Nanobody replacements against a nuclear transport factor 2 family protein from Flavobacteriaceae

Target sequence: MKFFASCALLIYTSLCFAQGPAKPISDEILESIKKDVWIPFMEAYDQLDSQKIKSIHTKDIVRQMVDQNKIETGENYLENFGGFLASVKDHGNKLGIAFAILNTAINETEDVAIQTGYYQLSSQNEGDPSLIVRGYGYFNVGLRKENGTWKIWMDSDKHTDISEDDFNNCEIIYKL

Starting nanobody sequence: EVQLVESGGGLVQAGGSLRLSCVASGIDSDDDYMAWYRQPPGNERDWVATIFRWLTIYADSVKGRFTVSRDNAKNTLYLQMNSLEPEDTATYYCWDEFHKIWGQGTLVTVSS

Modelled complex:
């Protein structure tokens, strides 16, 4: 009499080793980051406001210029960024920027986040009838709370060749 | 120590083209914001164009005729000037916003 040990090698690989969908980020978190960072960012471009663009960053900001294989840091970077907006203002030009948010990740204590997305950059020379879209970038930003306010502590970006339709078809778009 | 050296200036007929170069030496990290200016004979220095990251912005007088580009491997900023006019006659300077420095300039003369 033979023992049939049916080794049901129950296929442990078929038991839910597929990951479920990632937990969605709460609308409250997205709105708080939008209010503290992305709206002021767009306003700083619209108003050419050097102090506003600097204020949404931490003092120890790390800027990665992917297209250039370079890093700028700290207050020197912020003065350069503010100086750019001031120069555009002095030359009588205008700027605009819009954002598409593709992904958000947040830590358990909800005080550090990473967002990736696209930005749409526009400018208007003196004599142009309106802002003209100049192109798009891809960004990764590190965000953390300082005294209850979200700020950018890391900003990595590069030029990207997406179309206006690609940008406009994103789920989350911020524009003024 | 950082230096900017412009080159490529010269005499050209109206309707012609030139490409100016601005080579940065000793610069490692501050290419993010650079500009071209020009000083016509007997006049003040005028802004021509700016590059910030990948964005380029032009003065109205040169829009559509001049193009700024950058070769990061060579630490070189370029100004391609097409459809030149006698009013483009000037000494052309590059400017580094981070270091607050000018190059020595290169003279462009456009003859009618």
């Amino acid at each position: 009499m033979k023992f049939f040990a049916s080794c049901a090698l129950l296929i442990y690989t078929s038991l839910c080793f597929a990951q479920g969908p990632a937990k969605p980020i709460s609308d409250e978190i997205l709105e708080s980051i939008k209010k503290d960072v992305w709206i002021p960012f767009m306003e700083a471009y619209d108003q050419l406001d050097s102090q506003k663009i600097k204020s949404i960053h931490t003092k120890d900001i790390v800027r990665q210029m992917v297209d250039q294989n370079k890093i700028e840091t700290g207050e020197n970077y912020l003065e350069n960024f503010g100086g750019f907006l001031a120069s555009v203002k002095d030359h009588g030009n205008k700027l605009g920027i819009a954002f598409a948010i593709l992904n958000t990740a947040i830590n358990e204590t909800e005080d550090v986040a990473i967002q990736t997305g696209y930005y749409q950059l526009s400018s208007q020379n003196e004599g142009d009838p309106s802002l003209i879209v100049r192109g798009y970038g891809y960004f990764n930003v590190g965000l953390r709370k300082e005294n209850g306010t979200w700020k950018i502590w890391m900003d990595s970006d590069k030029h990207t060749d997406i179309s206006e339709d690609d940008f406009n078809n994103c789920e989350i778009i911020y524009k003024l | 120590e950082v230096q900017l050296v412009e080159s490529g200036g010269g005499l050209v007929q109206a309707g012609g083209s030139l490409r100016l170069s601005c080579v940065a030496s000793g610069i490692d990290s501050d290419d993010d914001y650079m500009a071209w200016y020009r000083q016509p004979p007997g006049n003040e220095r005028d802004w021509v164009a700016t590059i910030f990251r990948w964005l380029t912005i032009y003065a109205d007088s040169v829009k559509g005729r001049f193009t700024v580009s950058r070769d990061n491997a060579k630490n070189t900023l370029y100004l391609q000037m097409n459809s030149l006019e006698p009013e483009d006659t000037a000494t052309y300077y590059c400017w580094d916003e981070f270091h607050k420095i000018w190059g020595q300039g290169t003279l462009v003369t456009v003859s009618s």

The target site combines a helical stretch bearing Tyr77, Asn80, Phe81 and Phe84 with strands that present Tyr119, Leu121 and a charged patch of Arg63, Lys70 and Glu72. The starting binder meets it mainly through CDR1, CDR2 and framework residues. Numbering runs sequentially along each chain and follows no antibody scheme. All structures and outcomes here are computed predictions, not measurements.

Round 1 puts leucine in place of the binder's Phe52, in CDR2. The predicted verdict: strongly destabilizing for binding. Phe52 rests against the target's Phe81 and Phe84, whereas the leucine variant has no reliable placement. A branched aliphatic side chain probably cannot reproduce that packing between rings.

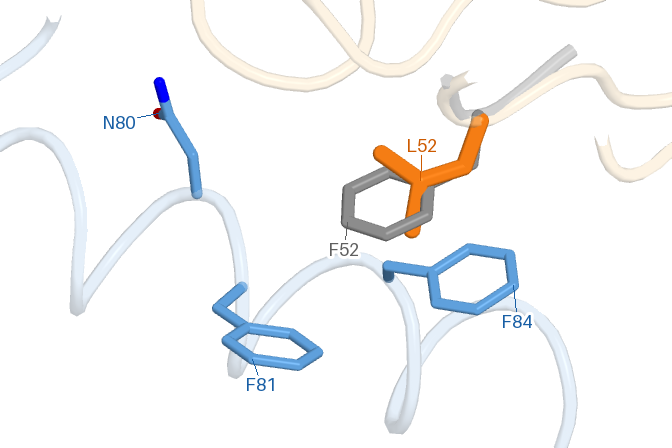
Leucine (orange) in place of binder Phe52 (gray), with target Asn80, Phe81 and Phe84 in blue. Each close-up shows one of several predicted models, with close polar atoms joined by dashes; the text counts only contacts that most of the models share.

Round 2 tries tyrosine in place of Trp54, also in CDR2. Benchmarked against the template, meaning the best design so far, it ranks far lower for predicted binding. Trp54 hydrogen-bonds to target Tyr119 and lies against Leu121, Gly135, Tyr136 and His159. No dependable complex emerges with tyrosine, whose smaller ring may not span this surface.

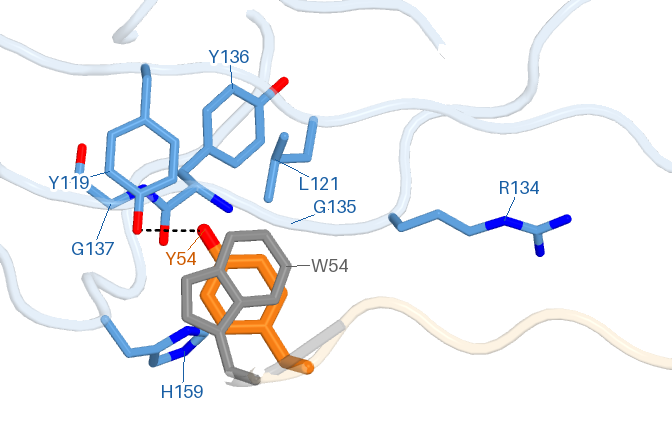
Tyrosine in place of binder Trp54, near target Tyr119, Leu121 and His159.

Round 3 puts asparagine in place of Trp54. Of the two designs, the better predicted binder is the template, by far. The variant's position on the target is uncertain. Asparagine can donate a hydrogen bond, but presumably lacks the indole's reach and broad face.

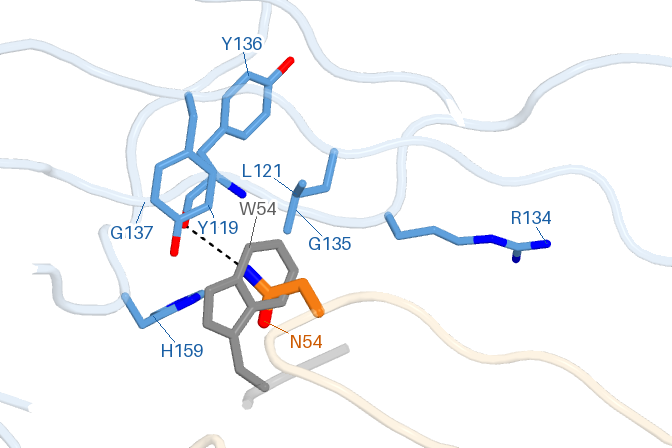
Asparagine in place of binder Trp54, near target Tyr119, Gly135 and Tyr136.

Round 4 tries proline in place of Asp32, in CDR1. Judged against the template, it confers diminished predicted binding. Asp32 forms a salt bridge with target Arg63 and touches Met65, though it sits near the like-charged Glu72. Proline contacts only Glu72, and binder Lys63 loses its packing against target Asn125. Giving up the salt bridge with no polar bond in return is a likely cost.

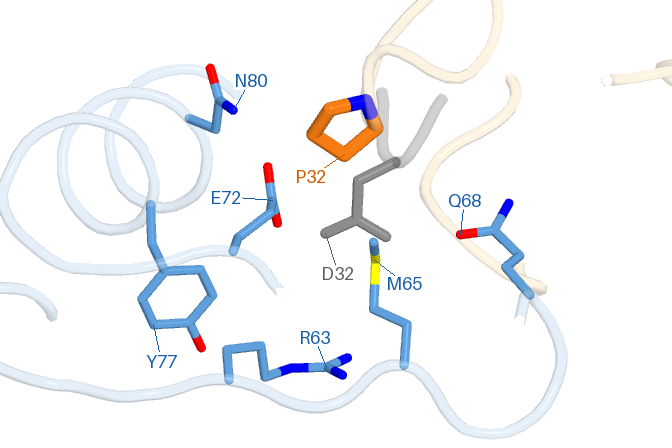
Proline in place of binder Asp32, near target Arg63, Met65 and Glu72.

Round 5 puts glutamine in place of Asp32. The computed verdict: about neutral for binding. Glutamine trades the contacts with target Arg63 and Met65 for hydrogen bonds to Glu72 and Asn80, while binder Asp31 takes over at Met65. These gains may offset the lost salt bridge. The template keeps aspartate.

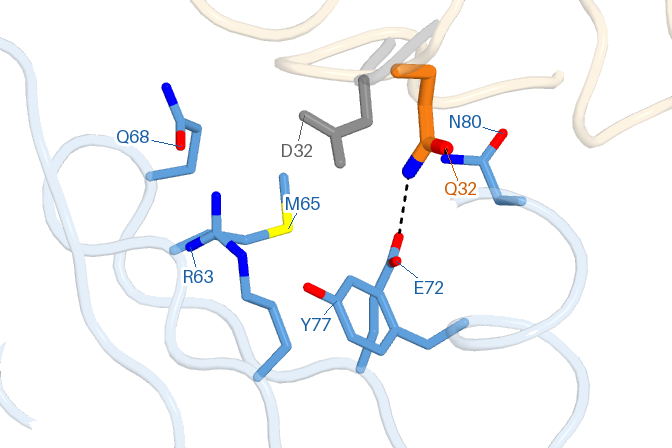
Glutamine in place of binder Asp32, near target Arg63, Glu72 and Asn80.

Round 6 combines asparagine in place of Asp32 with tyrosine in place of Phe52. Benchmarked against the template, the pair ranks lower for predicted binding. Asn32 loses target Arg63 and Met65 and finds no lasting partner, while Tyr52 keeps target Phe84 but not Phe81. This round alone cannot divide the blame.

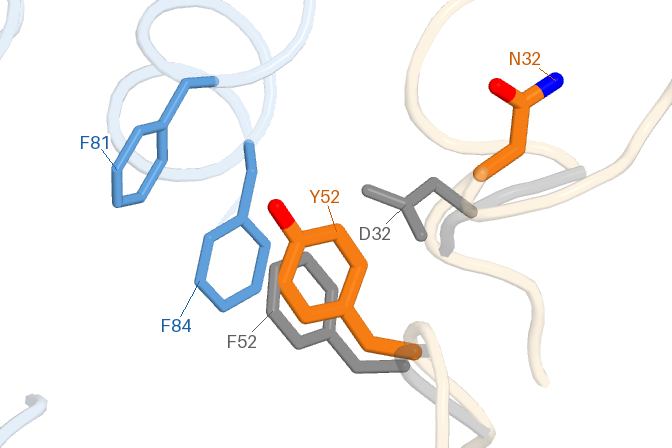
Asparagine and tyrosine in place of binder Asp32 and Phe52, with target Phe81 and Phe84 and the old binder overlaid on the new pose.

Round 7 tests tyrosine in place of Phe52 alone. Neither design is the clearly better predicted binder, so the template stands. Tyrosine preserves the packing with target Phe81 and Phe84, suggesting room for its hydroxyl. The previous loss therefore probably comes from Asn32 or from the combination.

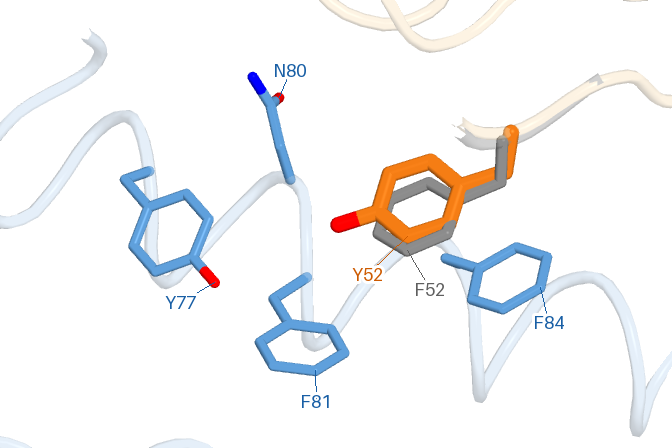
Tyrosine in place of binder Phe52, near target Tyr77, Phe81 and Phe84.

Round 8 puts valine in place of Ser29, in CDR1. Judged against the template, it confers essentially no change in predicted binding and is not kept. Neither residue holds a contact with the target, which may explain the indifference, although binder Tyr37 now touches target His91.

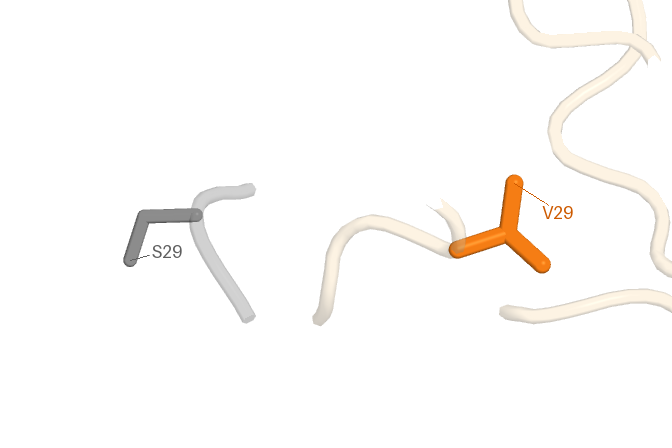
Valine in place of binder Ser29, with the old binder overlaid on the new pose.

Round 9 tries glutamate in place of Asp32. The predicted verdict: stabilizing for binding, and Glu32 enters the template. Like aspartate, it pairs with target Arg63, touches Met65 and lies near Glu72. Binder Arg53 gains packing against target Phe81. The extra methylene may allow a more relaxed salt bridge, but the contacts do not establish this.

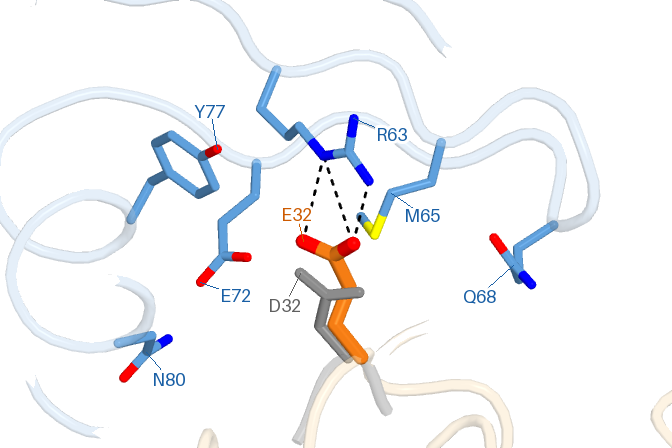
Glutamate in place of binder Asp32, near target Arg63, Met65 and Glu72.

Round 10 puts serine in place of both Ile57 in CDR2 and Lys100 in CDR3. Benchmarked against the template, the variant ranks far lower for predicted binding. It yields no trustworthy bound arrangement. Ile57 only grazes target Val88, Ser123 and Asn125, and Lys100 has no persistent target partner, so the contacts explain neither the size of the loss nor its source.

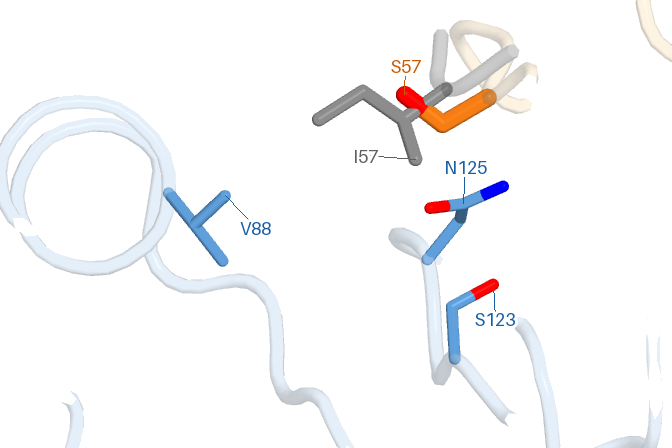
Serine in place of binder Ile57, near target Val88, Ser123 and Asn125.

Round 11 tries leucine in place of Asp30, in CDR1. Of the two designs, the better predicted binder is the variant, which becomes the template. Asp30 leans on target Gln68 and forms a salt bridge with Lys70, whereas leucine merely brushes Gln68. Meanwhile, binder Arg53 exchanges target Phe81 for a salt bridge with Asp157. Leucine's own contacts do not account for the gain.

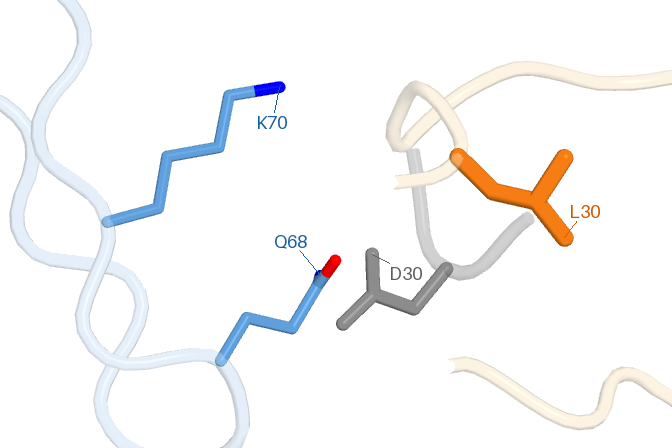
Leucine in place of binder Asp30, near target Gln68 and Lys70.

Round 12 puts tryptophan in place of Tyr33, in CDR1. Judged against the template, it confers improved predicted binding and is carried forward. Tyrosine contacts target Phe84 and hydrogen-bonds to Ser87. Tryptophan loses that bond but covers Asn80, Gly83, Phe84 and Ser87. Glycine leaves the helix surface open, which plausibly suits a broad ring. Elsewhere, binder Arg53 returns from target Asp157 to Phe81, and binder Asn72 hydrogen-bonds to the backbone of target Asp67.

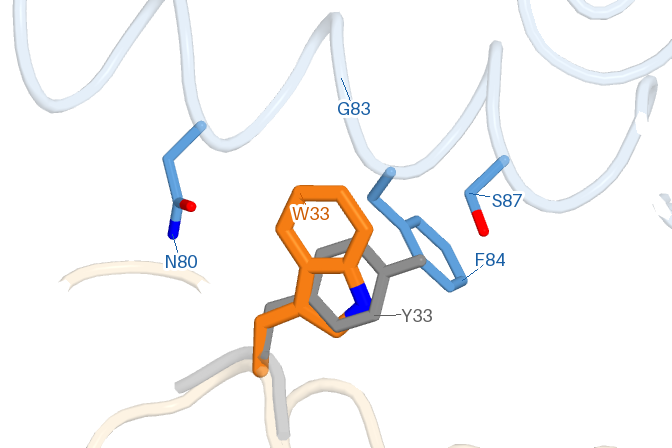
Tryptophan in place of binder Tyr33, near target Asn80, Gly83, Phe84 and Ser87.

Round 13 repeats tyrosine in place of Phe52 on the updated template. The computed verdict: about neutral for binding, so phenylalanine stays. Either ring sits against target Phe81 and Phe84, and binder Arg53 loses its Phe81 contact at little apparent cost.

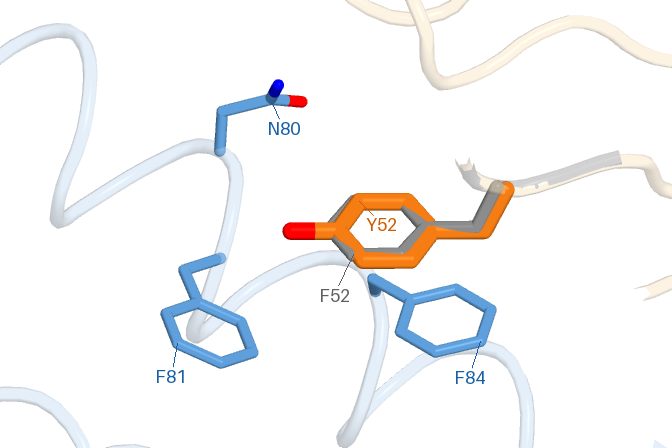
Tyrosine in place of binder Phe52, near target Asn80, Phe81 and Phe84.

Round 14 combines arginine in place of Ser29 with leucine in place of Tyr58, in CDR2. Benchmarked against the template, the pair ranks about equally for predicted binding and is not adopted. Serine skims target Gln68 and Lys70, while arginine hydrogen-bonds to the backbones of Gln68 and Asn69 and lies along Lys70. Position 58 keeps its backbone hydrogen bond to target Asn125, but binder Asp60 loses its own bond there. Gains and losses may cancel.

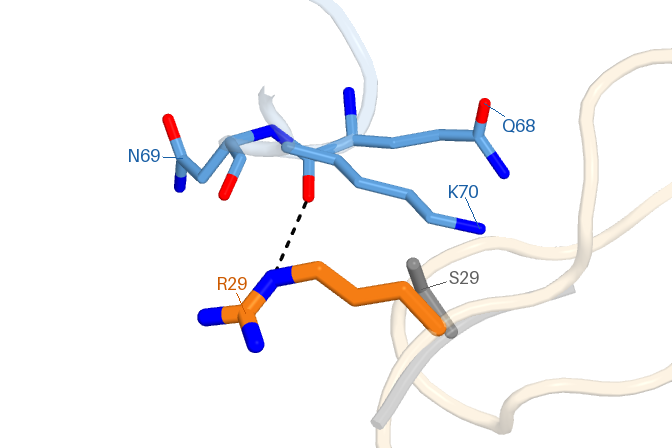
Arginine in place of binder Ser29, near target Gln68, Asn69 and Lys70.

Round 15 puts glycine in place of Arg53 in CDR2 and aspartate in place of Phe98 in CDR3. The better predicted binder is the variant, and both replacements join the template. Arg53 hydrogen-bonds to target Tyr77 and touches Phe81, but also presses against the positive Arg63. Glycine only brushes target Gln68. At position 98, packing against target Asn80 becomes a hydrogen bond, albeit near the negative Glu72. Binder Thr50 and Leu55 also gain contact with target Phe84. Relieved repulsion, the new bond or closer seating could each contribute, and neither replacement is tested alone.

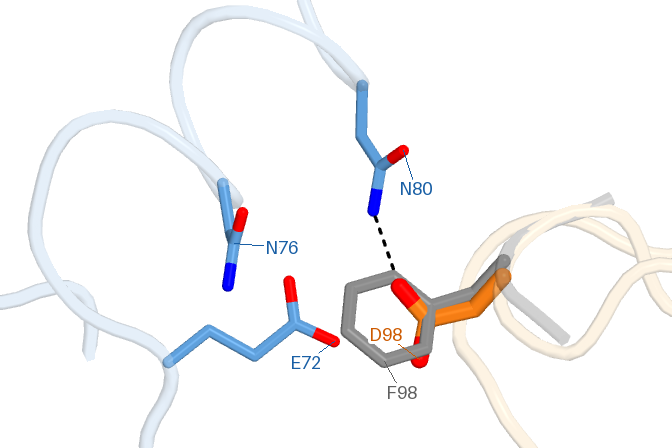
Aspartate in place of binder Phe98, near target Glu72, Asn76 and Asn80.

Round 16 tries glutamine in place of Phe52. Judged against the template, it confers diminished predicted binding and is dropped. Glutamine retains target Phe84 but loses Phe81, while binder Ile57 gains contact with target Asn93. A flexible amide seems a poor substitute for a ring on this aromatic patch.

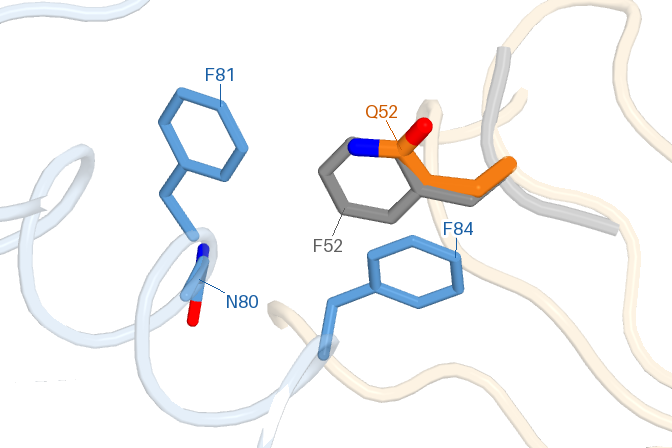
Glutamine in place of binder Phe52, near target Asn80, Phe81 and Phe84.

The best design is that of round 15, with Leu30, Glu32, Trp33, Gly53 and Asp98, and it is predicted to bind far better than the start.

Final sequence: EVQLVESGGGLVQAGGSLRLSCVASGIDSLDEWMAWYRQPPGNERDWVATIFGWLTIYADSVKGRFTVSRDNAKNTLYLQMNSLEPEDTATYYCWDEDHKIWGQGTLVTVSS

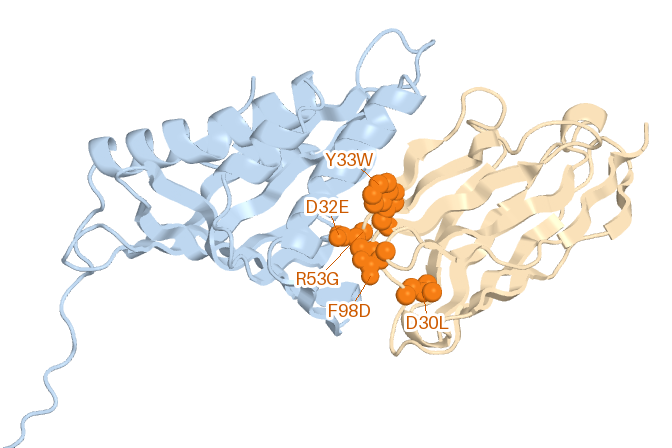
The final complex, with the target pale blue, the binder pale orange and side chains that differ from the start as orange spheres.

The predictions favor an aromatic core on the binder: tryptophan at 54 against target Tyr119 and Leu121, phenylalanine or tyrosine at 52 against target Phe81 and Phe84, and tryptophan at 33 along the target helix from Asn80 to Ser87. Facing target Arg63, binder position 32 does best with glutamate, ahead of aspartate and glutamine. The predictions also favor leucine at 30, for unclear reasons, and Gly53 together with Asp98, a pair that removes a positive charge beside target Arg63 and adds a hydrogen bond to target Asn80.

They disfavor smaller side chains at binder position 54, non-aromatic ones at 52, proline and probably asparagine at 32, and serines at 57 and 100 together. The replacements tried at 29 and 58 bring no predicted gain, even where they add contacts.